The target is a SUKH superfamily protein from Eubacteriales.

Target sequence: MLISKYGNGSKELVSEFESRLGIELDEEYKKFLVKYNGGDTPNTHVGIRGCSTDLRYLYGINTEKSIEDHLQIPIWENKQYLPIGTDFFGNYFVIGLSDENKGKVFFCNHERGFAVKQIADSFKVFLSKCKSEEIHPGARETPEEREKDLIARGSAHVITDVLREIWKKEYEKYKDMVQEKVIL

Starting binder: MTPEELKKQLIKNIKEAKAKGLSFEQFMDLVFAFTQKYLADLEKLIGPENKAESYKEFMETHAAMGEQLKDVLTPEDLDSALRLHKEYAQIFFD

Predicted structure:
């Protein structure tokens, strides 16, 4: 699995988070938060029978895409599950917090009343089932470079303001993005 | 237009582009353009605030592309078109 980490994780940050929420996190997941503190997961597929979906990102602590912003979902009630990420369909990945399910990863389908289904016996196993591809080099080109390339190939007629706008979004997202292998 | 009509138009445009006998790069340039127009039209139809619903509809279209283009495109061209289509949708609906 590849990630573009949010960073600024530390043992102190995680310990403060545990204290503030009154929870105890799985050790593998704590290592992930310390080392990466969440991240974007472009081109990442979760290939688990009964849970075939695209991973959008994994949450961090005190990040723009944060765990804290997702604690208003029903599954957080009674602190049995912590939301750790999402797909492109608005569903959640959650990690167990209770003695019986600690460290197990579940898929939480928002269209089925936030029902949970175990998809991995551990966070490390969950990561091993995520398959990522590298961002292709063209995704890091400026809109101006993309336009010049199309004109040079005789494809100038396909260029629209919509296409330029999407190239700008792609460039701003990927120009400085570093994908690294998640190693716990 | 309906989501079904947008899907049909995208697939039709890709088939017509393949029939032109273009280079791989020129063919993919057309696939880029058709994909971007499809995503923009879908966003307008469903609403820009409904990204998860738009992505769900996109994935149905993505599956239809795989099924309906497999006898028109080489496996390599189909794989490239499907990967592009998904990558752009993930940027567009992020």
């Amino acid at each position: 699995m590849l990630i573009s980490k949010y960073g600024n994780g530390s043992k102190e940050l995680v310990s403060e988070f545990e204290s503030r929420l009154g929870i105890e996190l799985d050790e593998e997941y704590k290592k992930f938060l310390v080392k990466y503190n969440g991240g974007d997961t472009p081109n990442t597929h979760v290939g688990i029978r009964g849970c075939s979906t695209d991973l959008r990102y994994l949450y961090g602590i005190n990040t723009e895409k944060s765990i804290e912003d997702h604690l208003q979902i029903p599954i957080w009630e009674n602190k049995q599950y912590l939301p750790i990420g999402t797909d492109f369909f608005g569903n959640y990945f959650v990690i167990g917090l209770s003695d019986e399910n600690k460290g197990k990863v579940f898929f939480c389908n928002h269209e089925r009343g936030f029902a949970v289904k175990q998809i991995a016996d551990s966070f490390k196993v969950f990561l091993s089932k995520c398959k990522s591809e590298e961002i292709h080099p063209g995704a890091r080109e400026t809109p101006e470079e993309r336009e010049k390339d199309l004109i040079a190939r005789g494809s100038a007629h396909v260029i629209t303001d919509v296409l330029r706008e999407i190239w700008k979004k792609e460039y701003e997202k990927y120009k400085d993005m570093v994908q690294e292998k998640v190693i716990l | 237009m309906t989501p079904e009509e947008l899907k049909k138009q995208l697939i039709k445009n890709i088939k017509e582009a393949k029939a032109k006998g273009l280079s791989f790069e020129q063919f993919m340039d057309l696939v880029f353009a058709f994909t971007q127009k499809y995503l923009a039209d879908l966003e307008k139809l469903i609403g820009p605030e409904n990204k998860a619903e738009s992505y769900k509809e996109f994935m149905e279209t993505h599956a239809a592309m795989g099924e309906q283009l497999k006898d028109v495109l080489t496996p390599e061209d189909l794989d490239s078109a499907l990967r592009l289509h998904k990558e752009y949708a993930q940027i567009f609906f992020d």

Nothing here is measured in a lab: every structure is predicted, and every outcome is a model's judgment of the interface.

What happens when the binder takes A52Y and F93D together? Predicted affinity falls sharply. In the parent sequence, A52 in helix 3 rests against target F89, while F93 in helix 4 only grazes target R56. The variant cannot be placed reliably on the target, so neither change can be singled out.

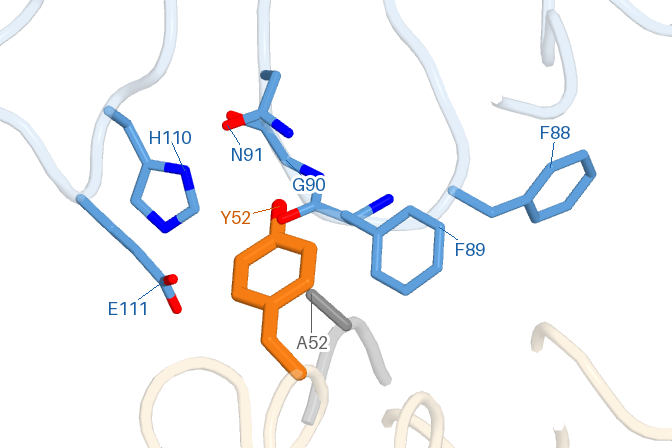
A52Y overlaid on the parent's pose, with the old side chain gray, the new one orange, and target residues including F88, F89 and E111 blue. The close-ups each come from a single predicted structure, whose polar contacts are dashed; only those that persist from model to model count as bonds in the text.

What does Y55V do in helix 3? The modelled interaction gets much weaker. Tyrosine lies against target F88 and F89 and hydrogen-bonds to target D54. Valine still touches both rings but loses the bond, and binder A52 and K56 lose their contacts too. The larger side chain may help seat this whole stretch of helix.

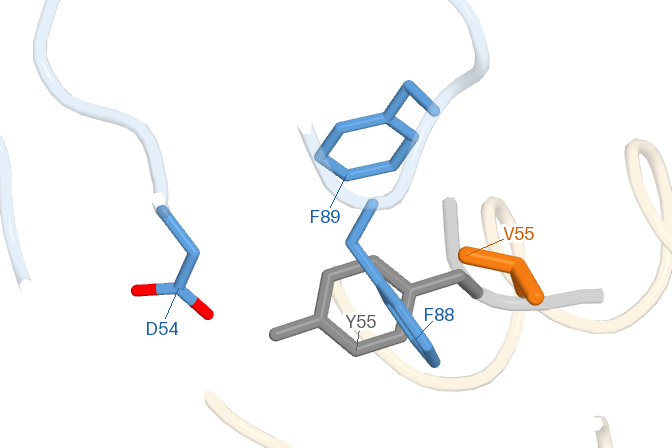
Y55V beside target D54, F88 and F89.

How do E25Y, A52T and I91K fare together? The calculation strongly disfavors them. Binder position 25 has little contact either way, and T52 still meets target F89. In helix 4, I91 lies against target K169, E170 and Y174, whereas lysine keeps only Y174. A charge may suit that spot poorly, but three changes and a shifted pose blur the cause.

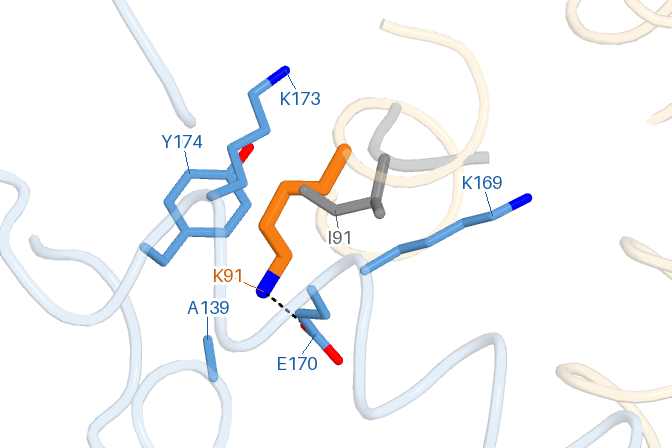
I91K among target K169, E170, K173 and Y174.

What about D29H with M59Y? This variant is far less likely to bind, by the model. D29 in helix 2 forms a salt bridge with target R153 and a hydrogen bond with S155, while M59 in helix 3 touches target F89. Losing the charge or adding bulk could hurt, but there is no dependable pose to inspect.

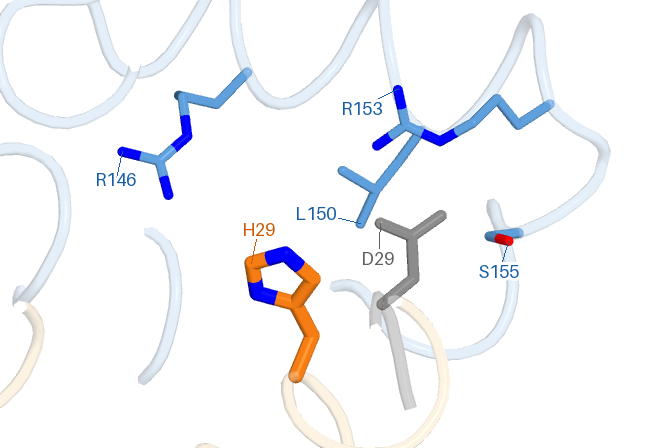
D29H overlaid on the parent's pose, near target R146, L150, R153 and S155.

Do Q26E and Y88L make a difference? Predicted affinity is about level, and the parent sequence stays. Binder Q26 gives up a hydrogen bond to the backbone of target R153, and binder Y88 one to target R146. Their replacements hardly reach the target, suggesting that neither bond is essential here.

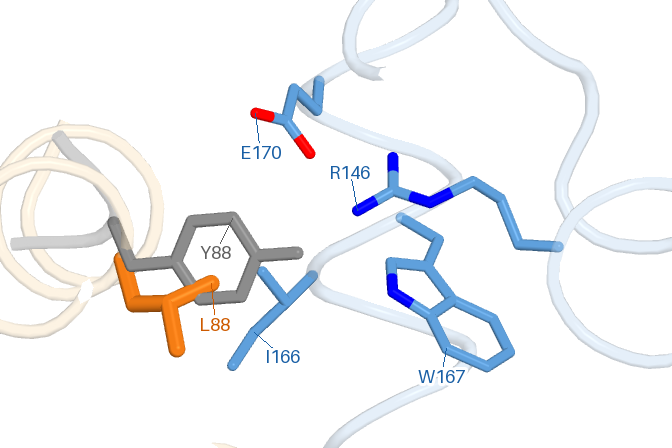
Y88L near target R146, I166, W167 and E170.

What comes of pairing L30E with E87R? The result is expected to be a much stronger binder, and it becomes the parent sequence. In helix 2, a leucine that only skims target H157 becomes a glutamate that hydrogen-bonds to it. In helix 4, position 87 trades hydrogen bonds with target N43 and H136 for a salt bridge with E170, despite the nearby positive charge of target R146. Either new pairing could account for the gain.

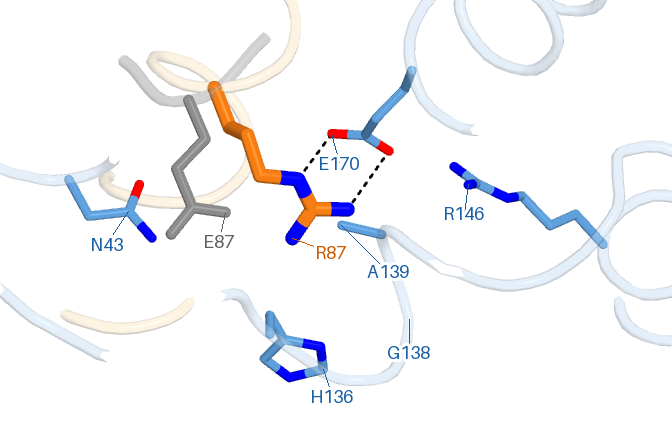
E87R with target N43, H136, A139, R146 and E170.

How does Q36A play out in helix 2? Predicted affinity rises, and the change is carried forward. Glutamine hydrogen-bonds to target T160 and the backbone of V158 and L163; alanine simply touches L163. Binder A40 now reaches target V162, and binder I91 regains target Y174, though some other helix 4 contacts go. A small side chain may let helix 2 settle closer.

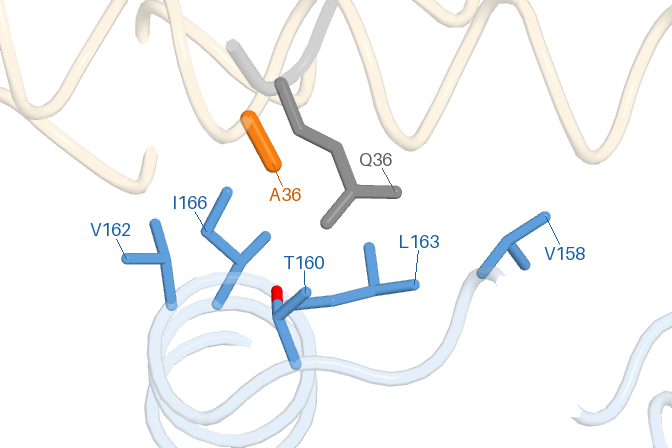
Q36A facing target V158, T160, V162 and L163.

And E25Q with Y55Q? The modelled interaction gets far weaker. Binder position 25 touches target R153 as before, but Q55 keeps only F88 of the target's two phenylalanines. Binder A52 and K56 again lose their contacts. The resemblance to Y55V points toward the missing tyrosine.

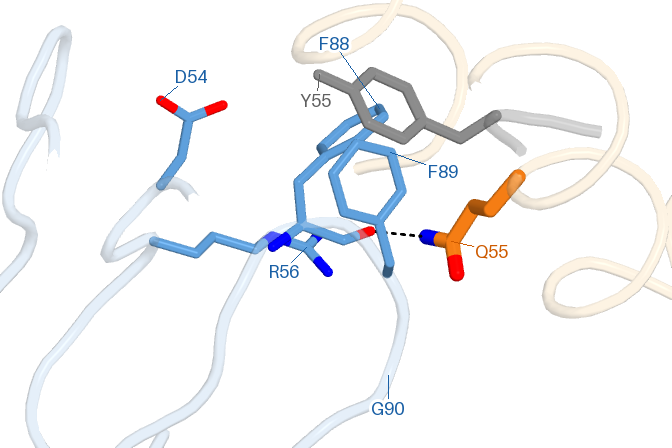
Y55Q beside target D54, F88 and F89.

What if E30V accompanies Y55D? The pair is heavily disfavored by the calculation. Valine cannot make E30's hydrogen bond to target H157, and aspartate puts a charge where tyrosine meets target F88 and F89. Both are plausible costs, though the model finds no trustworthy arrangement for this complex.

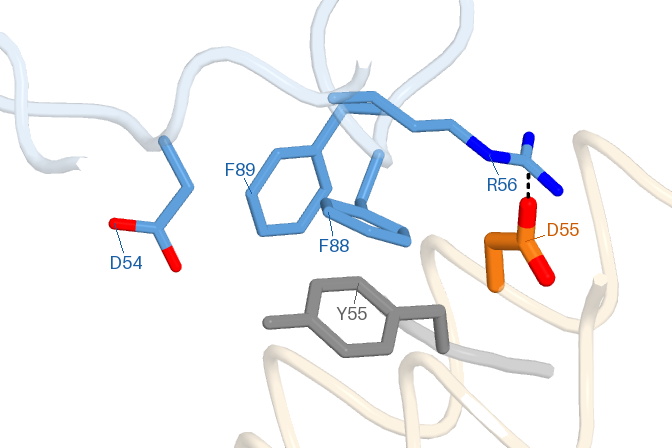
Y55D with target D54, R56, F88 and F89.

Does F58A matter in helix 3? The modelled interaction is essentially unchanged, so the parent sequence stands. Neither phenylalanine nor alanine makes consistent contact with the target, which probably explains why the ring can go.

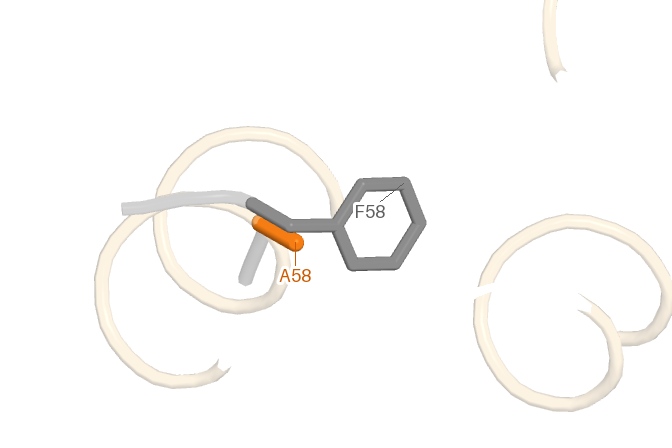
F58A, with no target residue near enough to draw.

How about A52P plus F92A? Predicted affinity holds roughly steady, and the pair is not adopted. Proline retains the contact with target F89 and adds G90. In helix 4, F92 touches target I166 and makes a backbone hydrogen bond to K169, while alanine merely brushes K169. The two effects could be small or could cancel.

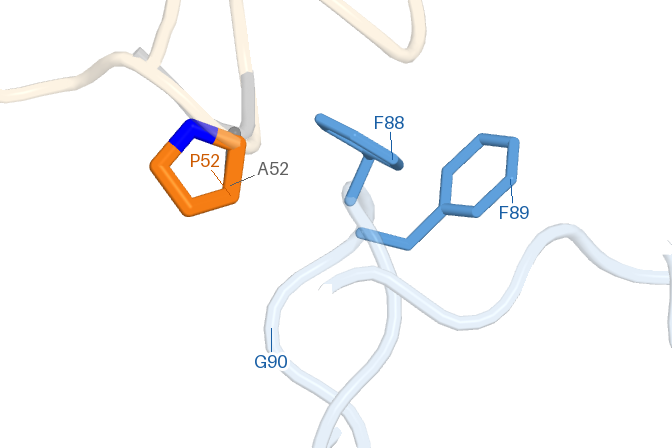
A52P next to target F88, F89 and G90.

What does K56M do in helix 3? It is expected to give a weaker binder. Methionine lies against target F89 just as lysine does, but cannot form the salt bridge to target E111. That suggests the lysine's charged tip contributes something its hydrocarbon stem cannot.

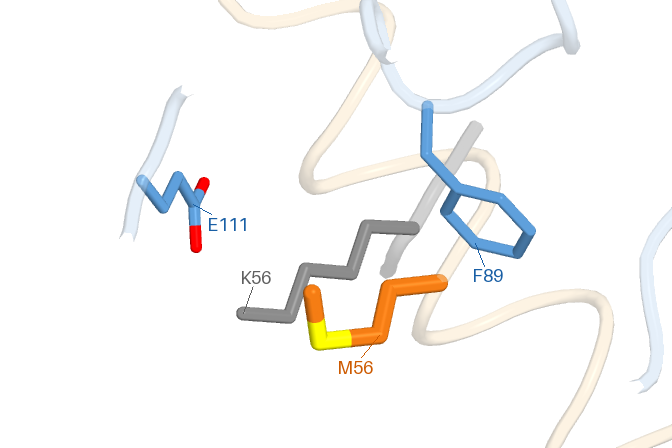
K56M with target F89 and E111.

Where do D29P and E30R lead? Predicted affinity falls. Proline still touches target L150 and S155, but without the R153 salt bridge or the S155 hydrogen bond. Arginine loses the hydrogen bond to target H157, and binder Q26 lets go of target R153's backbone. This patch seems to prefer acidic partners, and proline may also strain helix 2.

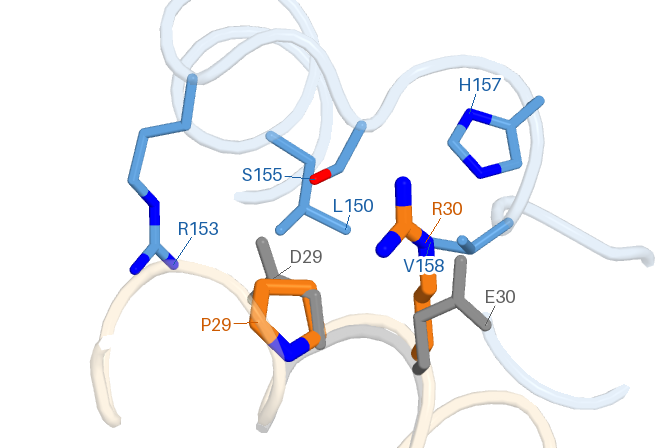
D29P and E30R opposite target L150, R153, S155, H157 and V158.

What is the effect of F32A in helix 2? The calculation has no real preference, and the parent sequence is retained. Both side chains make only glancing contact with target L163, so the ring appears to add little.

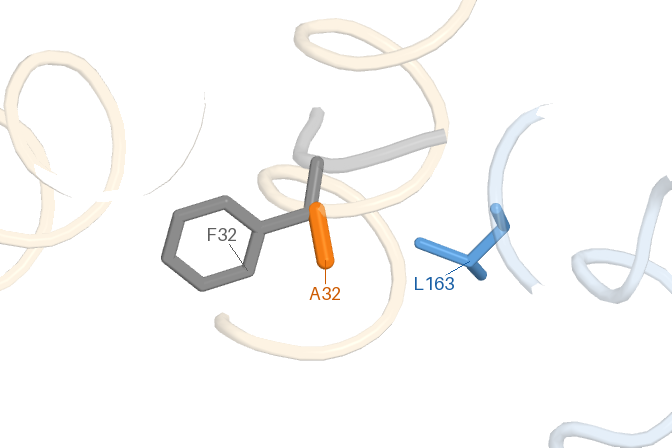
F32A near target L163.

And F92A on its own? The variant is about as likely to bind, by the model, and is not taken forward. Once more, contact with target I166 and the bond to K169 give way to a light touch on K169. Those interactions look dispensable, which suggests A52P is also near neutral in the earlier pair.

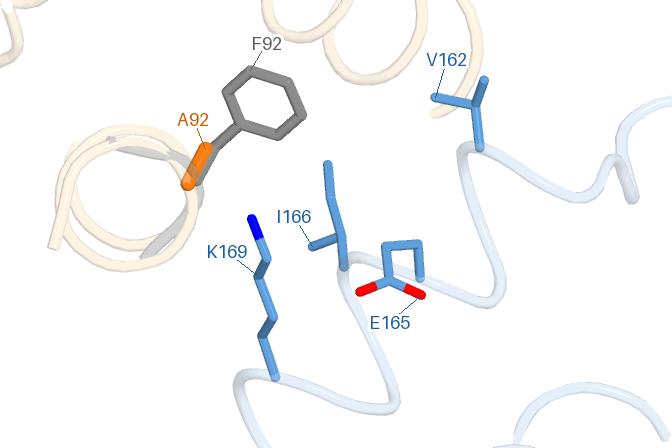
F92A near target V162, E165, I166 and K169.

What happens in a round combining M59V, R83H and Q90W? The modelled interaction gets much weaker. V59 still touches target F89, but in helix 4, H83 loses the salt bridge to target E133. W90 spreads across target P42, N43, D54 and F88 while giving up glutamine's hydrogen bond to D54. Broader contact need not mean a better fit, although this round cannot apportion the blame.

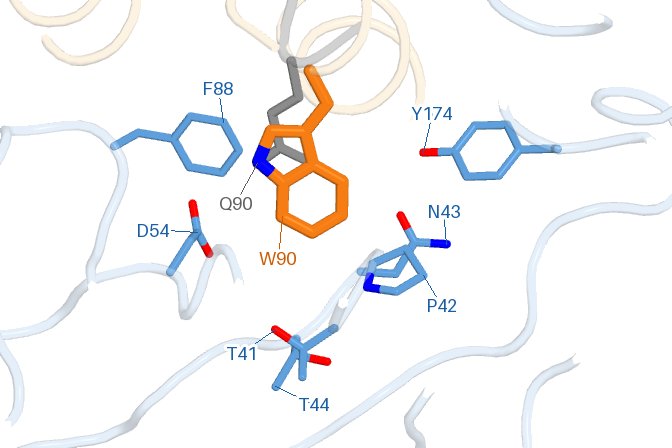
Q90W among target P42, N43, D54 and F88.

How does Q90F fare alone? Predicted affinity drops steeply. Phenylalanine touches target D54 and F88 but cannot hydrogen-bond to the aspartate, and binder A52 loses target F89. Both aromatic replacements forfeit that bond, so the site probably needs a slimmer, polar side chain.

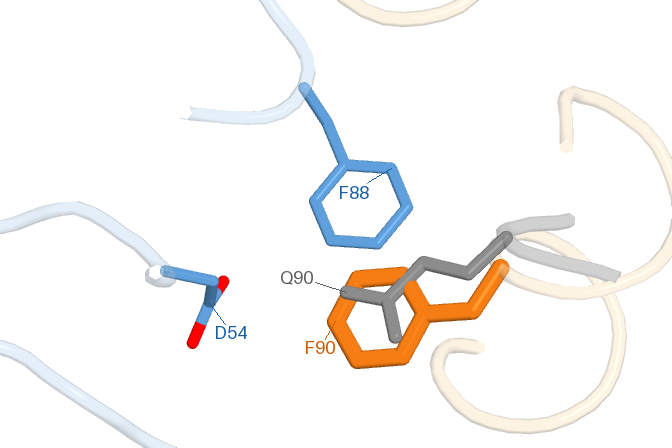
Q90F against target D54 and F88.

What do F32M, F58A and F92A do together? The calculation favors them, and all three are kept. Where F32 scarcely reaches target L163, the flexible methionine nestles against both L163 and W167. Binder K86 also gains packing against target D54. A58 stays clear of the target and A92 only brushes target K169. Since each alanine is neutral alone, methionine is the likeliest contributor, though it is never tested separately.

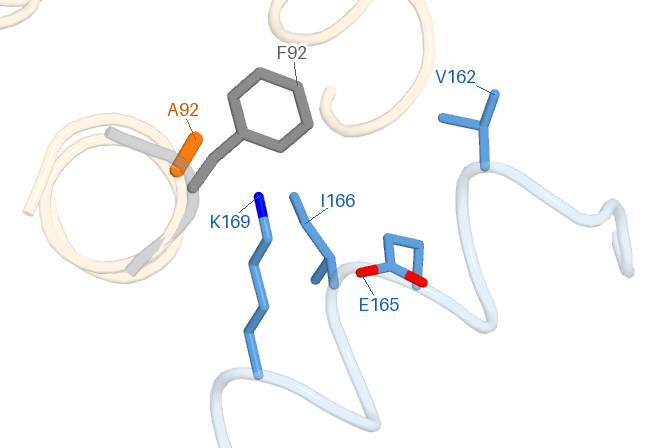
F92A in the triple change, near target V162, E165, I166 and K169.

The best design overall carries L30E, F32M, Q36A, F58A, E87R and F92A, and is expected to be a far stronger binder than the starting sequence.

Final binder: MTPEELKKQLIKNIKEAKAKGLSFEQFMDEVMAFTAKYLADLEKLIGPENKAESYKEAMETHAAMGEQLKDVLTPEDLDSALRLHKRYAQIAFD

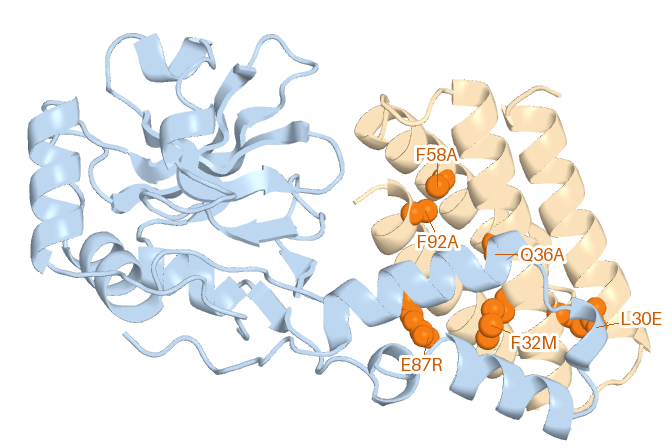
The whole final complex, with the target pale blue, the binder pale orange, and side chains that differ from the start as orange spheres.

So what does this target want from a binder? Along helix 2, the predictions favor acidic residues at 29 and 30, facing target R153, S155 and H157. Further along they favor nonpolar ones: methionine at 32 against target L163 and W167, and a small alanine at 36.

On helix 3, they favor tyrosine at 55 across target F88 and F89, with lysine at 56 pairing with target E111. On helix 4, the preferred set is glutamine at 90 to hydrogen-bond with target D54, arginines at 83 and 87 for target E133 and E170, and isoleucine at 91 near target Y174. The evidence is cleanest for binder positions 36, 55, 56 and 90, each of which is changed alone.

The predictions argue against replacing the tyrosine at 55 with something smaller, putting an aromatic ring at 90, or stripping charges from the salt bridges at 29, 56 and 83. They are largely indifferent to the phenylalanines at 58 and 92, where alanine does about as well.